User: My starting design is a 67-residue minibinder for the large ribosomal subunit protein uL24 from Opitutus terrae.

Target sequence: MAQKFHVKRGDQVVVIAGSQKGKSGKVLEVLAAKQRARIEGVAMIKRHLKKSQEHPQGTIAEREGSVHISNLMLQSTFDASKRKKEAAPAKA

Starting design: SEEQYVEAVKEQTEKELLDLIEIGKDLIRDARKNGASKDVMQYLLDYLNMVQVMYRVFLKEKAAQQQ

Backbone model:
């Protein structure tokens, strides 16, 4: 149950590699068995939804596809790794 | 454990895994140079370990195909 990854639901992350490199967003879900996560606004896919209770004729919906967790990193950590210490904005 | 990575590496190429390892090493080098906190350094080391384990699992899965 307590499987630990370097990112979790609710984290602000950046995509550091892959087709979505450079995009960022909040982790919506971690798909632990597949080692993937869905990130808000990242890897958007359009799906033709088959008939359903709400859409008898089918419809096209957008949702986040999954991104491999190895391509993800916490935004704060990524920024801290690149940020030079000379200009720390935290005064207190 | 390595078992959790078996499915993950099936969709990876050797180049992709090696690239991720290099990214991890670069981030650690940059973070060390920039004076990053102990928590940031530990996070990056954990990340690098993860991708190195994935690479090891990848090699095991590839070797299993060479019968």

How does it sit on the target?

Reply: All structures and outcomes here are computed predictions rather than measurements, so real binding may differ. The binder's first helix meets target Gln35, Arg36 and His68. Its second reaches from target Ser70 to the stretch between Phe78 and Arg83. Its third lays Tyr43, Leu44, Tyr47, Met50 and Met54 across a target surface that includes His6, Ser70, Met73 and Thr77. Each trial mutates the binder and is compared with the reference, the best design so far.

User: What does Leu27→Ala do?

Reply: Leu27, in the second helix, rests against target Met73, Phe78, Ser81 and Lys82. With alanine, predicted binding is weaker. Ala27 only grazes target Ser81, and binder Asp30 loses its salt bridge to target Lys82. A methyl group is probably too small to cover this patch, so leucine stays.

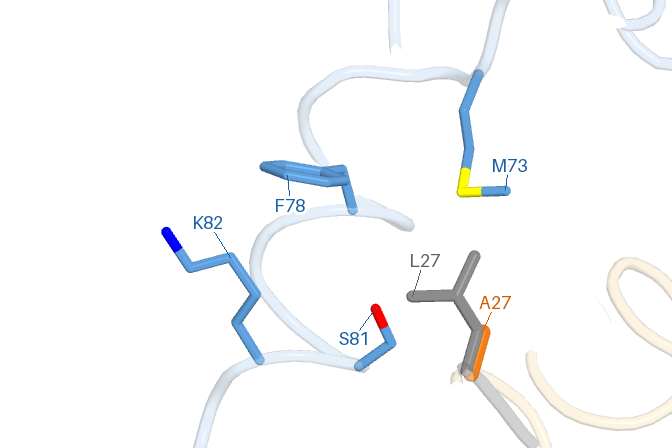
Leu27→Ala, with the old side chain in gray, the new one in orange, and target Met73, Phe78, Ser81 and Lys82 in blue. These views use one predicted model apiece and draw its polar contacts as dashes; the text follows the consensus of the predictions, so the two can differ.

User: What about Ala36→Met?

Reply: Ala36 sits in a loop with no lasting target contact. The mutant scores about level with the reference and is not kept. Methionine reaches target Ala80, but the binder's Asp30 salt bridge and Ala31 packing disappear, perhaps cancelling the gain.

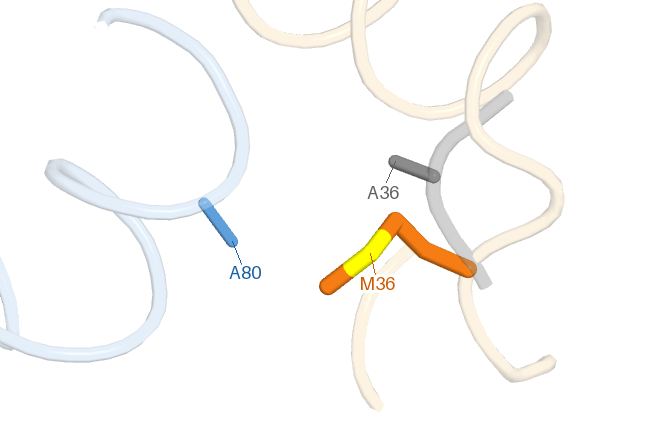
Ala36→Met beside target Ala80.

User: And Gln12→Phe?

Reply: Gln12, in the loop after the first helix, only brushes target His68 and Ser70. The modelled interface improves, making this the new reference. Phe12 lies against target His68, while binder Ala8 gives up that contact. An aromatic ring plausibly offers the histidine a broader surface than flexible glutamine does.

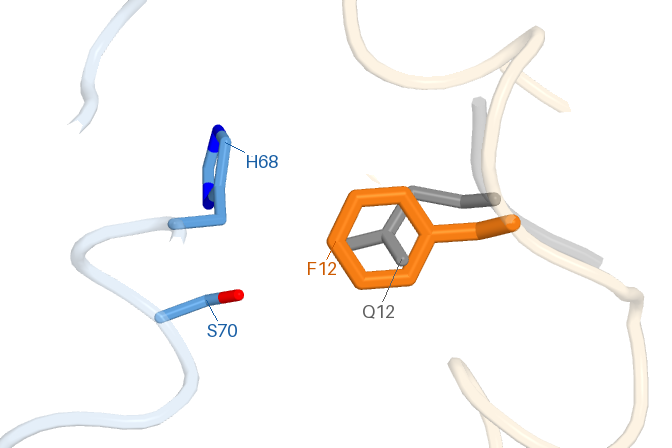
Gln12→Phe with target His68 and Ser70.

User: How does Tyr43→Asn fare?

Reply: Tyr43, in the third helix, touches target His6, Met73, Leu74 and Thr77, and hydrogen-bonds to the backbone of His6 and Leu74. The mutation is predicted to improve binding and is carried forward. Asn43 keeps the His6 bond and adds one to target Thr77, which binder Val40 now touches too. The compact amide may let this region settle against Thr77, outweighing the lost Leu74 bond and Met73 packing.

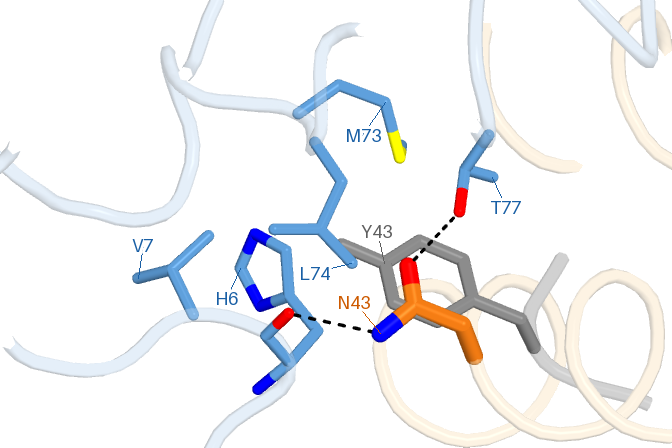
Tyr43→Asn among target His6, Met73, Leu74 and Thr77.

User: What happens with Val40→Glu + Asn43→Tyr?

Reply: Val40, in the third helix, sits against target Thr77 and Ala80, while Asn43 bonds to target His6 and Thr77. The pair scores below the reference and is dropped. Glu40 hardly reaches Ala80, and tyrosine resumes its earlier contacts without the Thr77 bond. A looser hold on Thr77 may be the cause, though either mutation could be responsible.

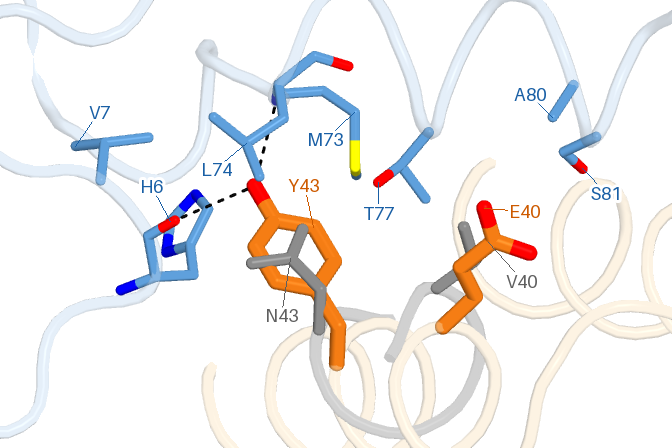
Val40→Glu + Asn43→Tyr near target His6, Met73, Leu74, Thr77 and Ala80.

User: What does Tyr5→His do?

Reply: Tyr5, in the first helix, leans on target Gln35. Predicted binding is weaker, so tyrosine stays. His5 hydrogen-bonds to Gln35, but the packing goes, as does binder Gln4's backbone hydrogen bond to the same residue. The larger ring may position this end of the helix better.

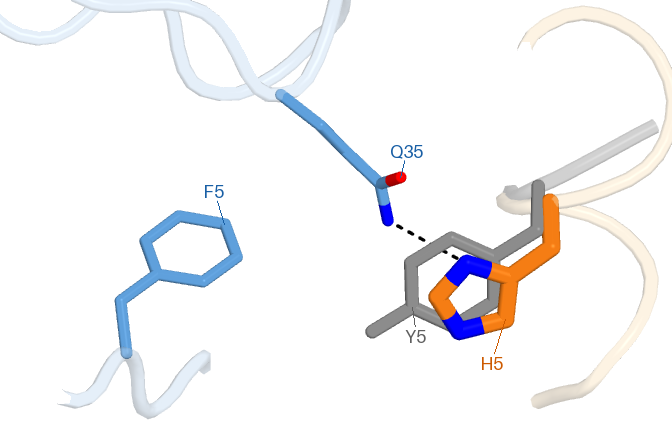
Tyr5→His beside target Phe5 and Gln35.

User: And Val40→Leu?

Reply: Val40 contacts target Thr77 and Ala80. The modelled interface deteriorates, and valine is retained. Leucine keeps only Thr77, while binder Asn43 loses both its bond and its packing there. The longer side chain seems to crowd its neighbour away from the threonine.

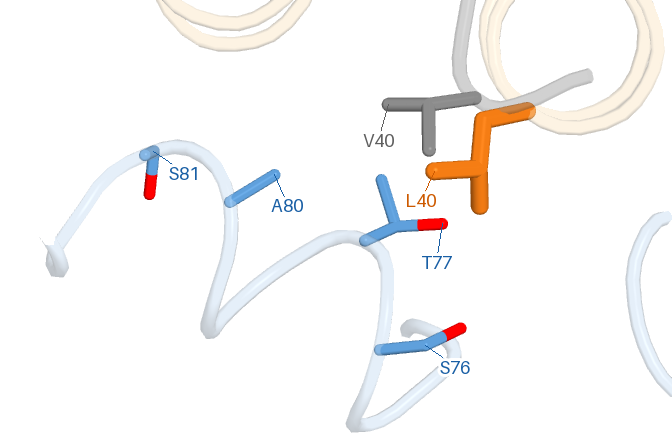
Val40→Leu with target Ser76, Thr77, Ala80 and Ser81.

User: How about Leu27→Pro + Ala31→Val?

Reply: In the reference, Leu27 touches target Phe78, Ser81 and Lys82, and Ala31, a helical turn along, touches Ser81. This variant scores far below the reference and is discarded. Both new residues meet only Ser81, and binder Asn34 loses its bonds to the target backbone at Ser81 and Arg83. Proline lacks a backbone NH and probably distorts the helix, but valine's share cannot be separated.

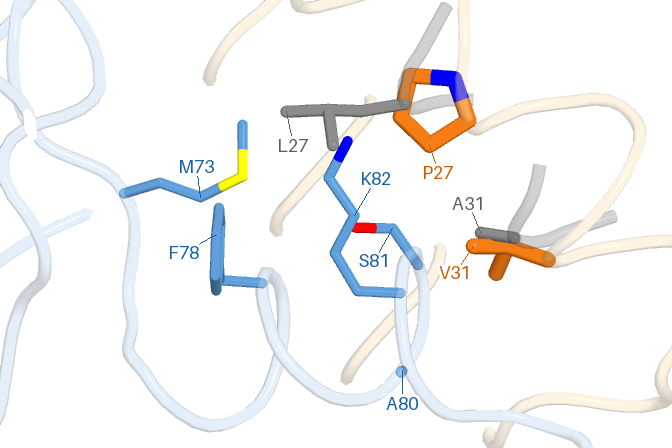
Leu27→Pro + Ala31→Val near target Phe78, Ser81 and Lys82.

User: What comes of Leu20→Lys + Asp30→Asn?

Reply: Both lie in the second helix, where Leu20 rests on target Ser70 and Asp30 forms a salt bridge with target Lys82. Predicted binding is stronger, and both mutations enter the reference. Lys20 keeps the packing and hydrogen-bonds to target Ser70 and Asn71. Asn30 trades the salt bridge for contact with target Ser81 and Arg83, including a bond to the Ser81 backbone. Hydrogen-bond donors appear to suit these polar sites, although this trial cannot divide the credit.

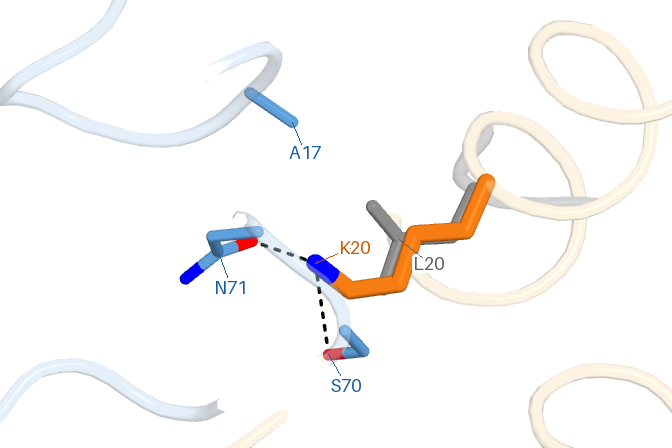
Leu20→Lys with target Ala17, Ser70 and Asn71.

User: And Ser1→Leu + Asp46→Glu?

Reply: Ser1, at the binder's tip, has no stable target contact. Asp46, in the third helix, lies against target Lys4 in the reference and forms a salt bridge with it. The pair is predicted to impair binding greatly and is not kept. Leu1 still has no steady partner, while Glu46 loses Lys4 and merely skims target Phe5 and His6. The longer acid may misplace its charge, though its effect is not isolated.

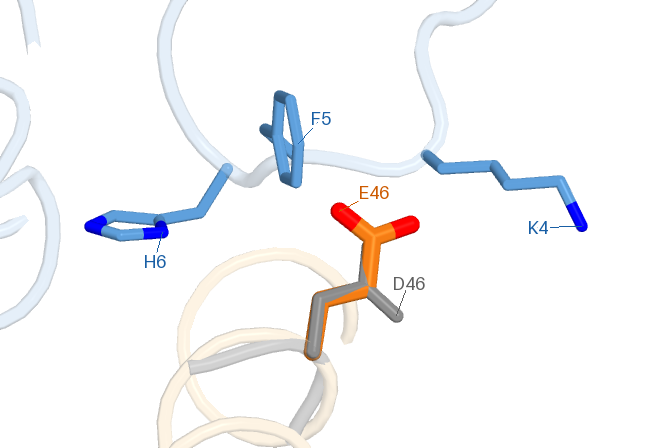
Asp46→Glu beside target Lys4, Phe5 and His6.

User: What does Met54→Gln do?

Reply: Met54, in the third helix, lies across target His68 and Ser70. Predicted binding is much weaker, so methionine stays. Glutamine hydrogen-bonds to Ser70 but loses the packing on both residues, suggesting that nonpolar coverage matters more here than an added polar bond.

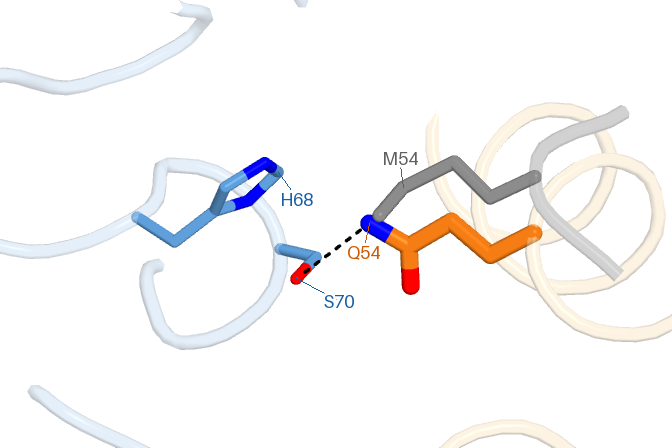
Met54→Gln with target His68 and Ser70.

User: How does Tyr5→Phe + Glu11→Gln fare?

Reply: In the first helix, Tyr5 rests on target Gln35 and Glu11 forms a salt bridge with target Arg36. The modelled interface deteriorates sharply, leaving the reference unchanged. Phe5 still meets Gln35, but Gln11 scarcely touches Arg36, and binder Gln4 loses its backbone bond to Gln35. Removing the charge is a likely cause, though the missing tyrosine hydroxyl may also matter.

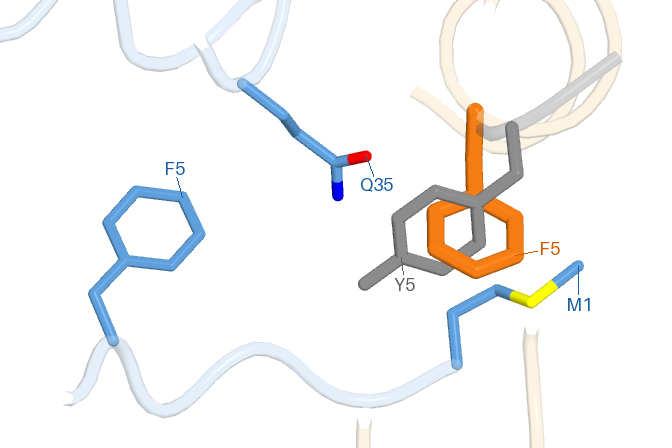
Tyr5→Phe near target Met1, Phe5 and Gln35.

User: What about Asn43→Tyr alone?

Reply: Asn43 bonds to target Thr77 and the His6 backbone, and also touches target Leu74. The reversion scores below the reference, so asparagine stays. Tyrosine regains target Met73 and the Leu74 backbone bond, but the Thr77 bond goes, along with binder Val40's packing there. This again suggests that a small polar side chain fits better beside Thr77.

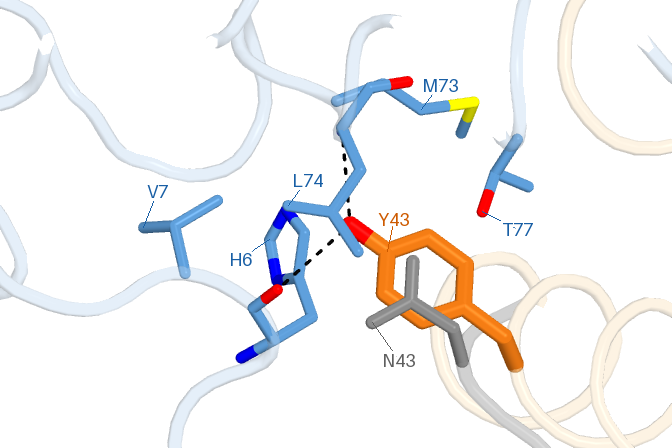
Asn43→Tyr among target His6, Met73, Leu74 and Thr77.

User: And Leu27→Glu?

Reply: Leu27 now sits against target Phe78 and Ser81. Glutamate is predicted to impair binding and is not adopted. It keeps both contacts, reaches target Met73 and hydrogen-bonds to Ser81, so its own contacts do not explain the result. Placing a charge beside nonpolar side chains may be costly, and binder Asn34 and Asn43 lose their bonds to target Lys82 and Thr77, respectively.

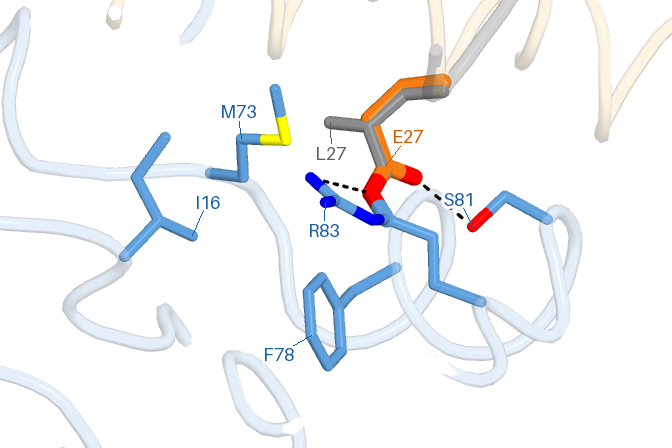
Leu27→Glu with target Ile16, Met73, Phe78, Ser81 and Arg83.

User: What happens with Asp19→Asn + Asn34→Lys?

Reply: In the second helix, Asp19 has no persistent target contact, while Asn34 bonds to the backbone of target Ala80 and Lys82. Predicted binding is essentially unchanged, and the reference stands. Asn19 remains unengaged and Lys34 bonds to the same partners, which probably explains the similar result.

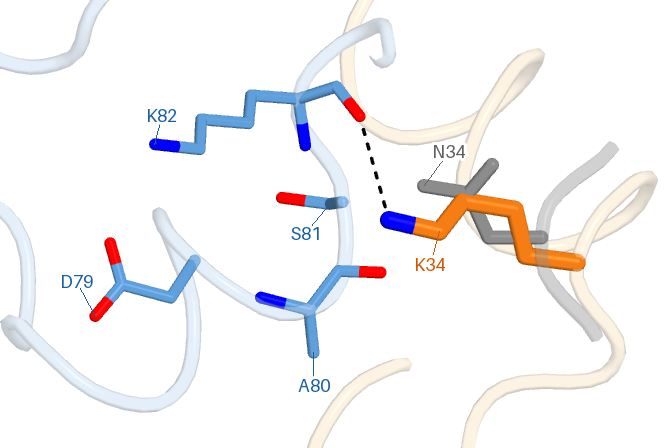
Asn34→Lys beside target Asp79, Ala80, Ser81 and Lys82.

User: What does Lys20→Ile do?

Reply: Lys20 hydrogen-bonds to target Ser70 and Asn71 while lying against Ser70. The mutant scores far below the reference, so lysine stays. Isoleucine makes only glancing contact with target Ala17, Ser70 and Asn71, and binder Asn30 loses its bond to target Ser81. The site appears to reward lysine's reach and polar tip, both of which isoleucine lacks.

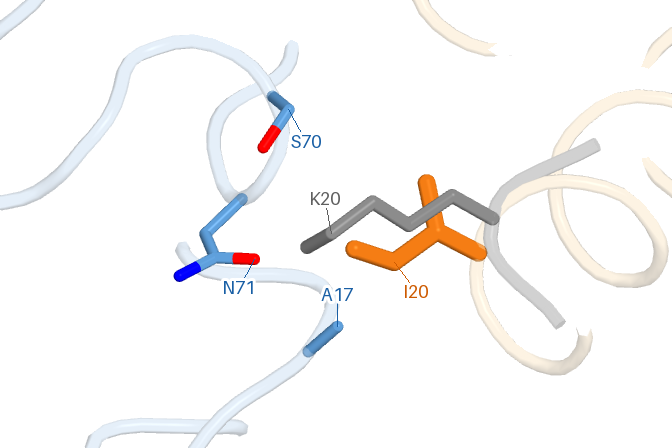
Lys20→Ile with target Ala17, Ser70 and Asn71.

User: How about Tyr47→Leu + Met50→Phe?

Reply: In the third helix, Tyr47 touches target His6, Ile16, Ser70 and Met73 and bonds to the Ser70 backbone. Met50 meets target His6, Ile69 and Ser70. Predicted binding is far weaker, and the pair is dropped. Leu47 retains only His6, while Phe50 spreads over target Phe5, Gln35, His68, Ile69 and Ser70. The lost tyrosine contacts may be responsible, or the rigid phenylalanine may shift the helix.

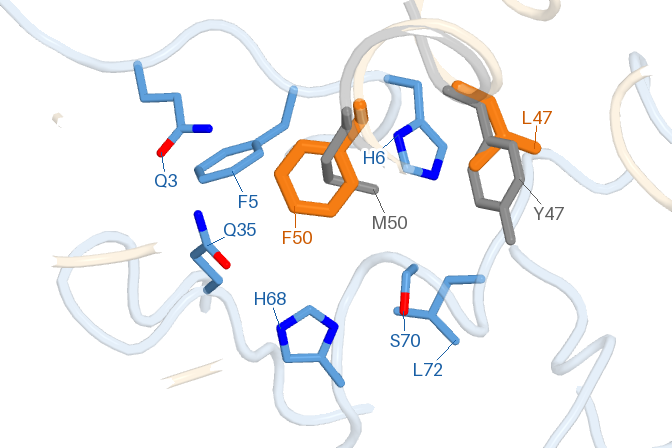
Tyr47→Leu + Met50→Phe near target Phe5, His6, Gln35, His68 and Ser70.

User: Which design is best overall?

Reply: The one carrying Gln12→Phe + Leu20→Lys + Asp30→Asn + Tyr43→Asn scores far above the start, and its interface is predicted with confidence.

Final design: SEEQYVEAVKEFTEKELLDKIEIGKDLIRNARKNGASKDVMQNLLDYLNMVQVMYRVFLKEKAAQQQ

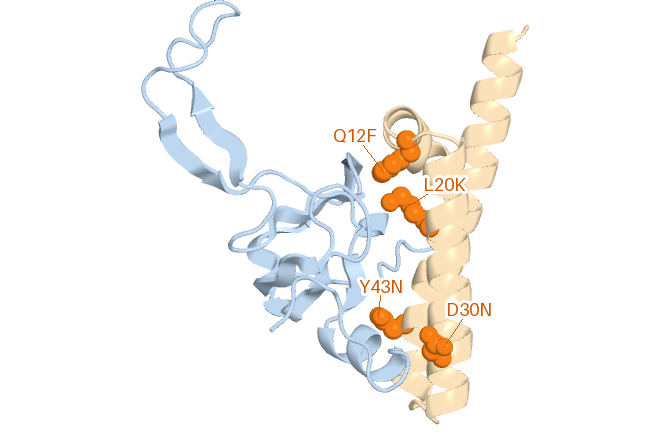
The final complex, with the target in pale blue, the binder in pale orange, and side chains that differ from the start as orange spheres.

User: What does this target want from a binder?

Reply: The predictions favor aromatic and nonpolar coverage of the target surface around His6, His68, Ser70 and Met73, supplied by binder Phe12, Leu44, Tyr47, Met50 and Met54. They also favor leucine at binder position 27, against target Phe78, and compact valine at 40, against target Thr77 and Ala80.

Around that packing, they prefer polar side chains of suitable length: a short amide at binder position 43 for target His6 and Thr77, and lysine at 20 for target Ser70 and Asn71. Binder Asn30 and Asn34 bond to the target backbone from Ala80 to Lys82, and lysine appears tolerated at 34. Binder Tyr5 is worth keeping against target Gln35. So are the salt bridges from binder Glu11 and Asp46 to target Arg36 and Lys4, although that evidence comes from paired mutations.

The predictions disfavor alanine or glutamate at binder position 27, extra bulk at 40 or 43, histidine at 5, isoleucine at 20 and glutamine at 54. Paired trials also caution against proline in the second helix and replacing Tyr47 and Met50 together. A new hydrogen bond does not always repay lost packing, so each mutation is best judged by what it and its neighbours give up as well as what they gain.